Mutating a minibinder against a MerR family transcriptional regulator

The site on this MerR family transcriptional regulator from Actinomycetes posed a problem of mixed chemistry. Along a largely helical surface, nonpolar side chains, which favor burial, lay beside charged and polar groups, which need water or a partner.

Target sequence: MTRYVLARQAPVPLLTVAQFAAATGLNPHEVTRLVALGLLDAVAGSAGPVLPATQRARAARITRLRAGLGLNYTALGVVLDLLERIEQLQAALRAERSDRNGQWR

Starting binder, 71 residues: SERRRQARRLARALAEFYPPVEEASGEPGEEEFREYLERLVDAQFSDADDEERRELRREFREFLDELIRNQ

Predicted complex (target, then binder):
């Protein structure tokens, strides 16, 4: 279990904007806009920005939230931040609970 | 109203992501969560006047609290 950081650091497929758009059903202009707005994370690649394949789940969430709720981009950013904070709190609580439950006690 | 309906749909969707049970409605993160909800209402309904937004914030939080409590 101590390998979770190493597994997170293992090579994650990096997708070009075109590849990411194809994999998520977005058009490339939408991907570029979402990166520019900070709603998707991209890193500098040798031939331009690339997105970790793990960002596909975030793109799907953005698509669901926009289609289902009619959020403007500012509100969408707030929702995404909120969900990330919830996940952080969940992870912290599960880690504390696992440490207690995993001990010999 | 359409804004109220949209706020209820938003609360329902967020309740699906909010972890039930194990997280408990305790002290950790509750105040931060409320601050995010207020920011969300302010962002989504920025074209409403201040009084309407205050009412929407109150209704949104009450509805969301009921949804989470009943999950």
């Amino acid at each position: 279990m101590t390998r979770y950081v190493l597994a997170r650091q293992a090579p994650v497929p990096l997708l070009t904007v075109a590849q990411f758009a194809a994999a998520t059903g977005l058009n490339p202009h939408e991907v570029t806009r979402l990166v520019a707005l900070g709603l998707l994370d991209a890193v500098a690649g040798s031939a331009g920005p690339v997105l970790p394949a793990t960002q596909r789940a975030r793109a799907a969430r953005i698509t669901r939230l926009r289609a289902g709720l009619g959020l403007n981009y500012t509100a969408l950013g707030v929702v995404l931040d909120l969900l990330e904070r919830i996940e952080q709190l969940q992870a912290a609580l599960r880690a504390e609970r696992s440490d207690r439950n995993g001990q010999w006690r | 109203s359409e804004r109220r309906r949209q706020a209820r749909r938003l609360a329902r969707a967020l309740a699906e992501f909010y972890p039930p049970v194990e997280e408990a409605s305790g002290e950790p993160g509750e105040e931060e969560f409320r601050e995010y909800l207020e920011r969300l209402v302010d962002a989504q309904f920025s074209d409403a006047d201040d009084e309407e937004r205050r009412e929407l914030r109150r209704e949104f939080r009450e509805f969301l609290d009921e949804l989470i409590r009943n999950q």

All structures and binding effects described here were computed, and none was measured in a laboratory. Each round mutated the running best, initially the starting binder, and was compared with it. The starting binder could not be placed reliably on the target.

Round 1. A13E put a carboxylate on the binder's first helix, replacing an alanine with no known target partner. The mutation was predicted to destabilize the complex and was dropped. Placement remained uncertain, so no contact explained the loss.

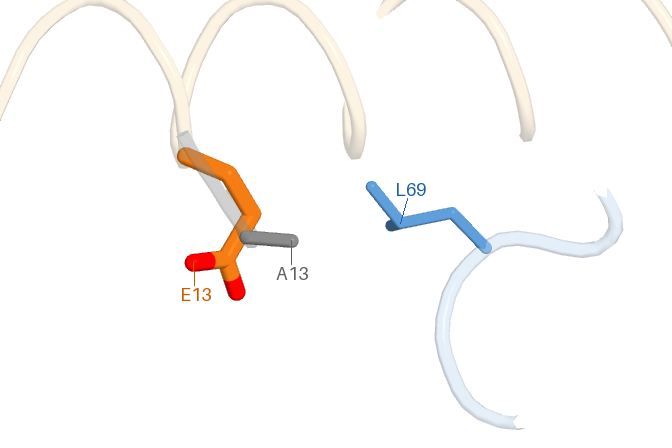
A13E near target L69, with the old side chain in gray, the new one in orange and target residues in blue. Each close-up shows one of several predicted models, with close polar atoms joined by dashes; a bond that most other predictions lack is treated as absent in the text.

Round 2. Y36E exchanged an aromatic residue of the binder's second helix, its contacts unknown, for a smaller acidic one. Expected affinity was essentially unchanged, and Y36 stayed. With neither version docked reliably, this said little about the position.

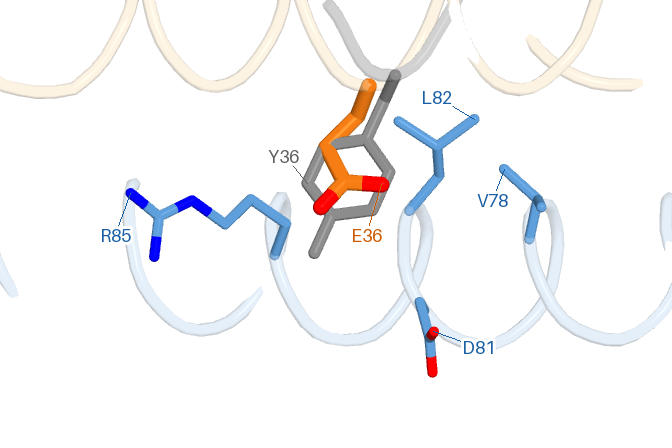
Y36E with target V78, D81, L82 and R85.

Round 3. R9W replaced a first-helix arginine, which had no assignable contacts, with a bulky indole. Predicted affinity fell, and the mutation was discarded. The added nonpolar surface brought no defined binding mode.

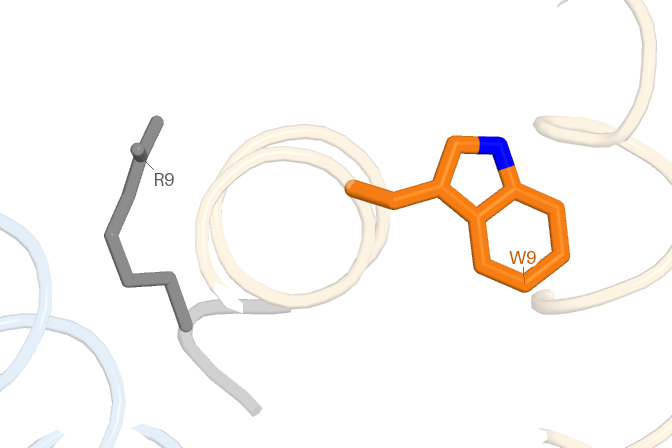
R9W, with the old binder overlaid on the new pose and no target residue near enough to draw.

Round 4. F33V and Q44V changed second-helix residues whose partners were unresolved. Together they were expected to reduce affinity, and neither was kept. The pose stayed ambiguous. Valine is a poor helix former, which may have contributed at either position.

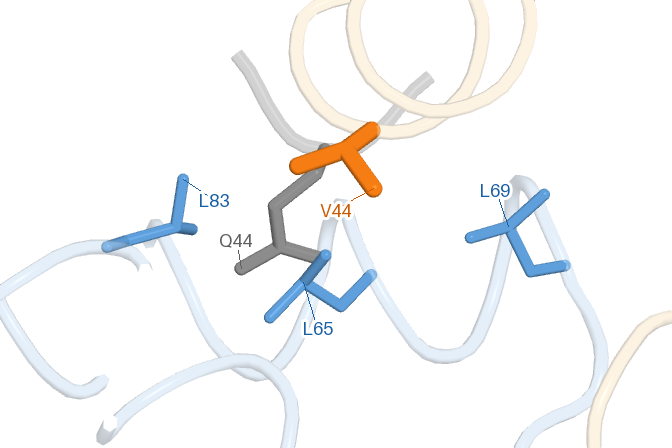
Q44V with target L65, L69 and L83, the old binder overlaid on the new pose.

Round 5. L10Y and F17Y placed phenolic side chains on the first helix, where neither original residue had established contacts. The pair was predicted to destabilize the complex and was set aside. No dependable pose emerged to show why.

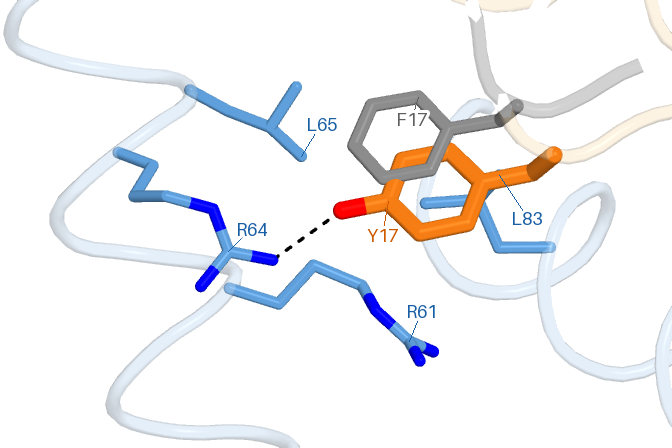
F17Y with target R61, R64, L65 and L83.

Round 6. R9S shortened a first-helix side chain while L40W enlarged one on the second helix, both without known partners. Affinity was expected to decline, so the running best stood. Docking was still unclear, and the two effects could not be separated.

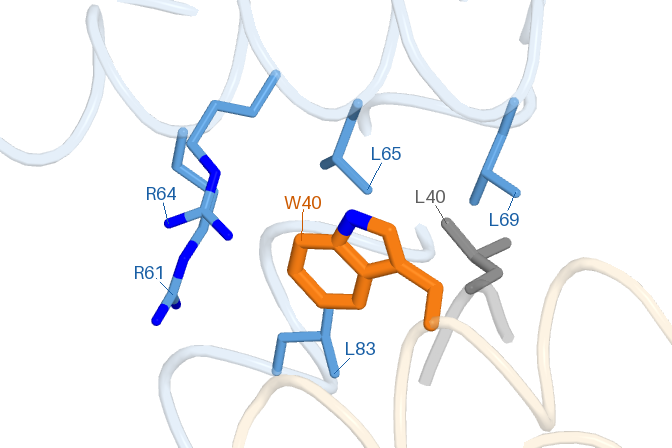
L40W with target R61, R64, L65, L69 and L83, the old binder overlaid on the new pose.

Round 7. L10Y was tested alone, the leucine's contacts still undetermined. It was predicted to destabilize the complex and was rejected. Although no reliable contacts appeared, this suggested that the larger, more polar tyrosine could account for some of the loss in round 5.

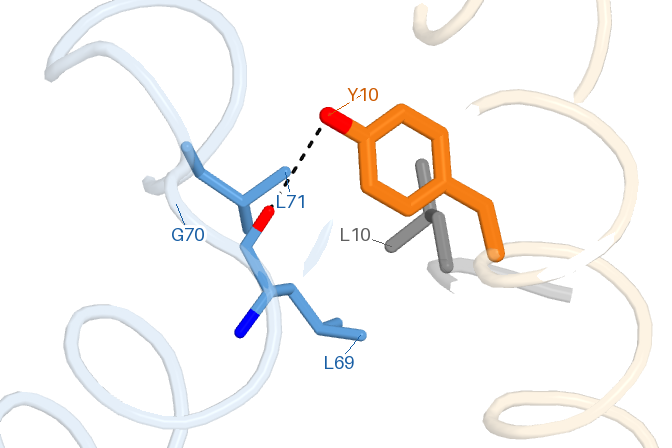
L10Y with target L69, G70 and L71.

Round 8. L40H substituted a polar imidazole for a second-helix leucine of unknown role. The substitution was expected to reduce affinity, and leucine remained. The pose was again unresolved, but a need for leucine's size and nonpolar character would fit both this result and round 6.

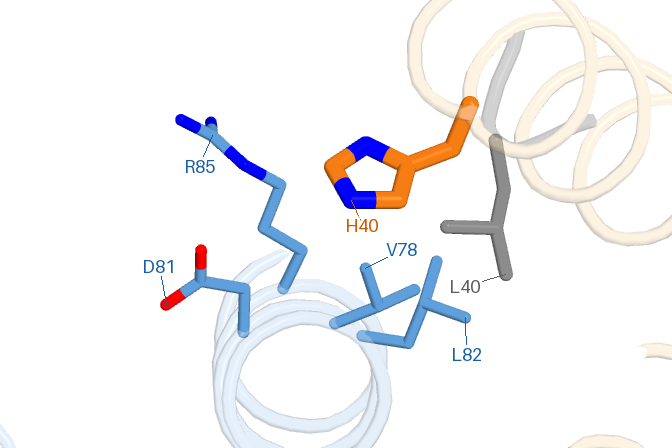
L40H with target V78, D81, L82 and R85, the old binder overlaid on the new pose.

Round 9. A11R added a positive charge to the first helix and E22F exchanged a negative one for an aromatic ring. Neither original residue had a known partner. A less stable complex was predicted, and both were abandoned, with no trustworthy contacts to indicate a cause.

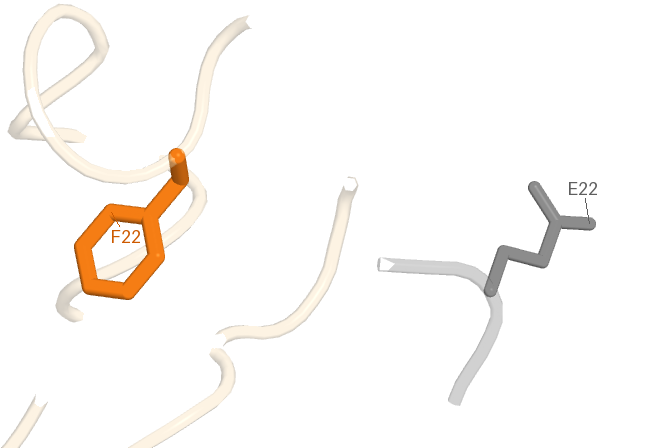
E22F, with the old binder overlaid on the new pose and no target residue within drawing range.

Round 10. R39A and L40K, at second-helix positions with undefined contacts, effectively moved a positive charge along by one residue. The combination was expected to reduce affinity and was not retained. Placement stayed uncertain, and either the lost arginine or the lost leucine could have been responsible.

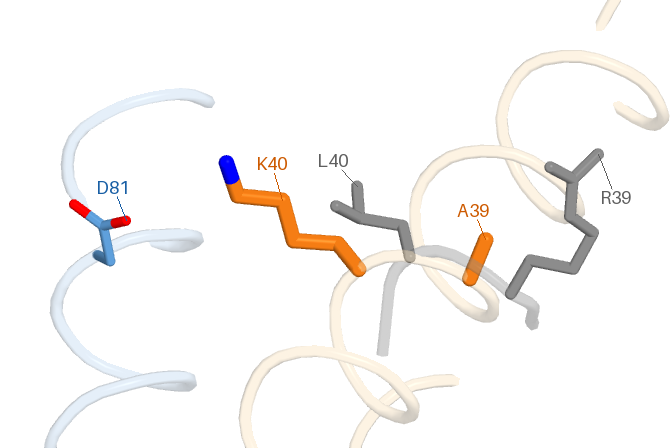
R39A and L40K with target D81, the old binder overlaid on the new pose.

Round 11. L10Q and L40V replaced a leucine on each of the first two helices, neither with assigned contacts. Modelled stability of the complex decreased, leaving the running best in place. No clear pose formed, though the result fitted a preference for leucine at one or both positions.

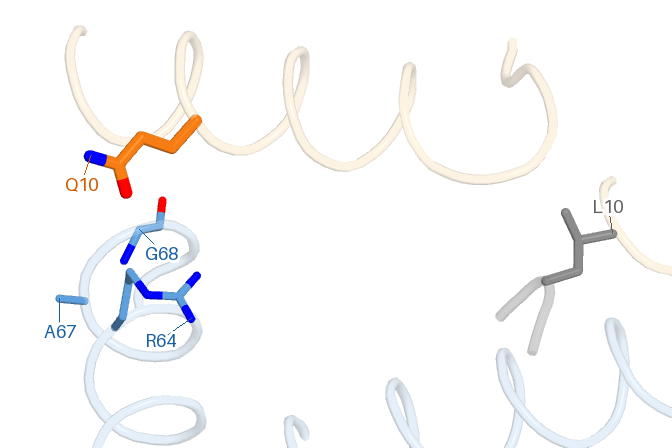
L10Q with target R64, A67 and G68, the old binder overlaid on the new pose.

Round 12. F17L exchanged a first-helix aromatic ring for an aliphatic side chain, and D50E lengthened an acid on the third helix. Neither original residue had a known partner. The pair was predicted to stabilize the complex and became the running best. A defined pose appeared, with binder L17 against target L83 and binder E50 making no consistent target contact. Leucine may have fitted there better than phenylalanine or tyrosine, but neither mutation was tested alone, so the gain belonged to the pair.

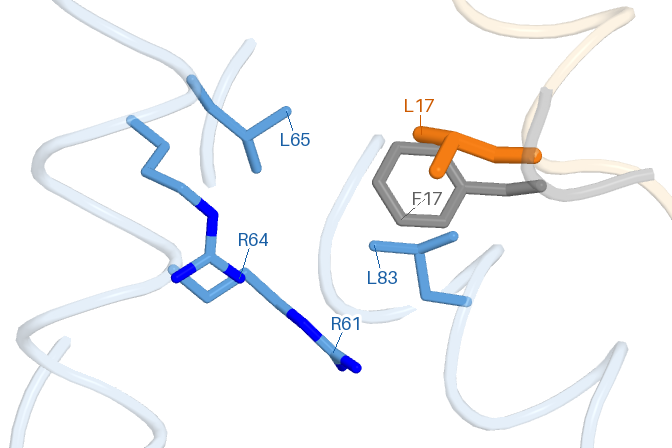
F17L with target R61, R64, L65 and L83.

Round 13. P20I replaced a first-helix proline that had no persistent contact with the target. It was expected to enhance affinity greatly and was carried forward. Binder I20 lay against target Q90, while binder L17 reached target I86 and binder A24 met target L89. Binder A13 lost its contact with target L69. Isoleucine probably helped both by adding nonpolar surface and by restoring the backbone amide hydrogen that proline lacks, letting this stretch of helix settle along the target.

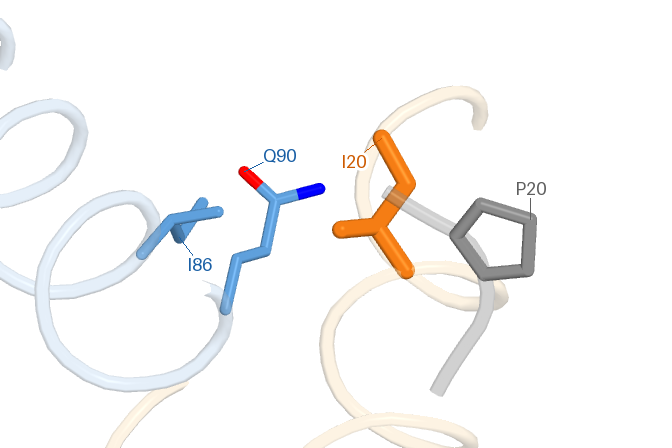
P20I with target I86 and Q90.

Round 14. L14M altered a first-helix leucine that only grazed target L82. The mutation was predicted to stabilize the complex and joined the running best. M14 remained just as marginal to L82, but binder A13 regained target L69 and binder A24 added target Q90. The benefit was therefore probably indirect, with the flexible methionine perhaps allowing the helix to seat better.

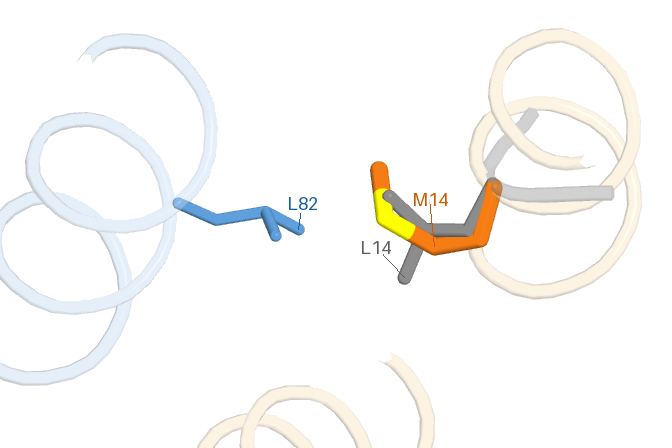
L14M with target L82.

Round 15. A43L enlarged a second-helix alanine that rested on target T74 and A75 and hydrogen-bonded through its backbone to target N72. It was expected to reduce affinity sharply, and alanine was kept. L43 preserved the N72 bond and T74 contact but traded A75 for V78. Binder I20 gained target I86, binder E23 gained target L93, and binder Y36 hydrogen-bonded to the backbone of target V78. However, binder L10, A24 and S25 lost target L69, Q90 and L89, respectively. The extra bulk probably shifted the whole binder, at a cost the new contacts did not repay.

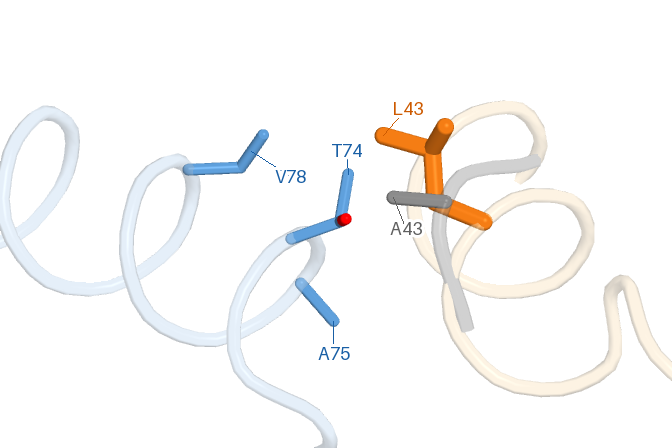
A43L with target T74, A75 and V78.

Round 16. L37M changed a second-helix leucine in only glancing contact with target L82. Predicted affinity stayed about level, and the mutation was not adopted. M37 was equally peripheral, which probably explained the tolerance. A salt bridge formed between binder R39 and target D81 without evident net benefit.

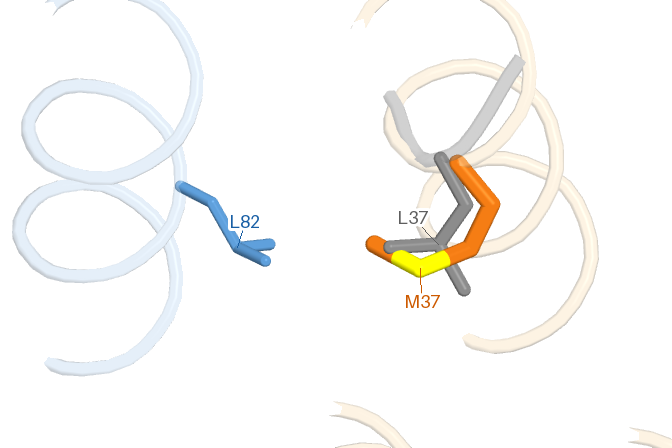
L37M with target L82.

The overall best design came from round 14 and carried L14M, F17L, P20I and D50E. Its interface was modelled with confidence, and it was expected to have much higher affinity than the starting binder.

Final binder: SERRRQARRLARAMAELYPIVEEASGEPGEEEFREYLERLVDAQFSDADEEERRELRREFREFLDELIRNQ

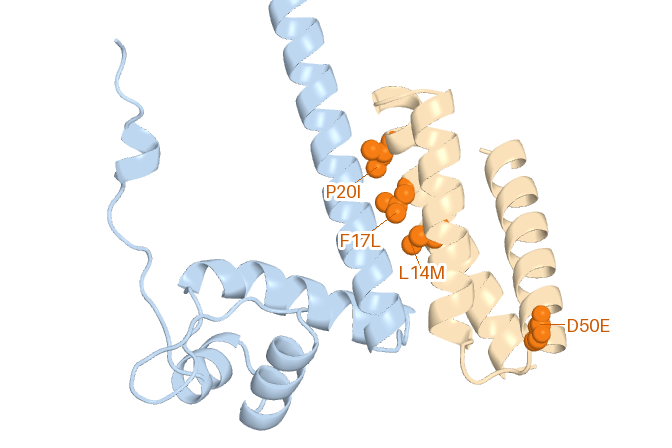
The whole final complex, with the target in pale blue, the binder in pale orange and side chains that differ from the start as orange spheres.

The predictions favored two binder helices covering the target's nonpolar surface. On the first, aliphatic side chains dominated: L10 and A13 met target L69, L17 met L83 and I86, V21 met I86, and I20 and A24 met Q90. Binder A24 and the loop residue S25 covered target L89, and methionine was preferred to leucine at the peripheral position 14. On the second helix, aromatic F33 lay on target L82 and Y36 spanned D81, L82 and R85, while R39 covered V78, L40 covered A75 and V79, and the small A43 fitted against T74 and A75.

Polar groups secured the ends of the modelled interface. Binder Q6 hydrogen-bonded to the backbone of target L69 and G70. Binder Q44 bonded to target G70 and N72 and lay against L71 and A75, with the backbones of A43 and Q44 also engaging N72. At the opposite end, acidic binder E23 and E32 paired with target R97 and R85, respectively, although these pairings were not tested by single mutations.

The predictions argued most strongly against proline at binder position 20 and a side chain as bulky as leucine at 43. They also disfavored glutamate at 13, tyrosine at 10, histidine at 40 and tryptophan at 9, though these were assessed before any reliable pose existed. Overall, they favored nonpolar side chains sized to the target surface, with hydrogen bonds and complementary charges at its edges.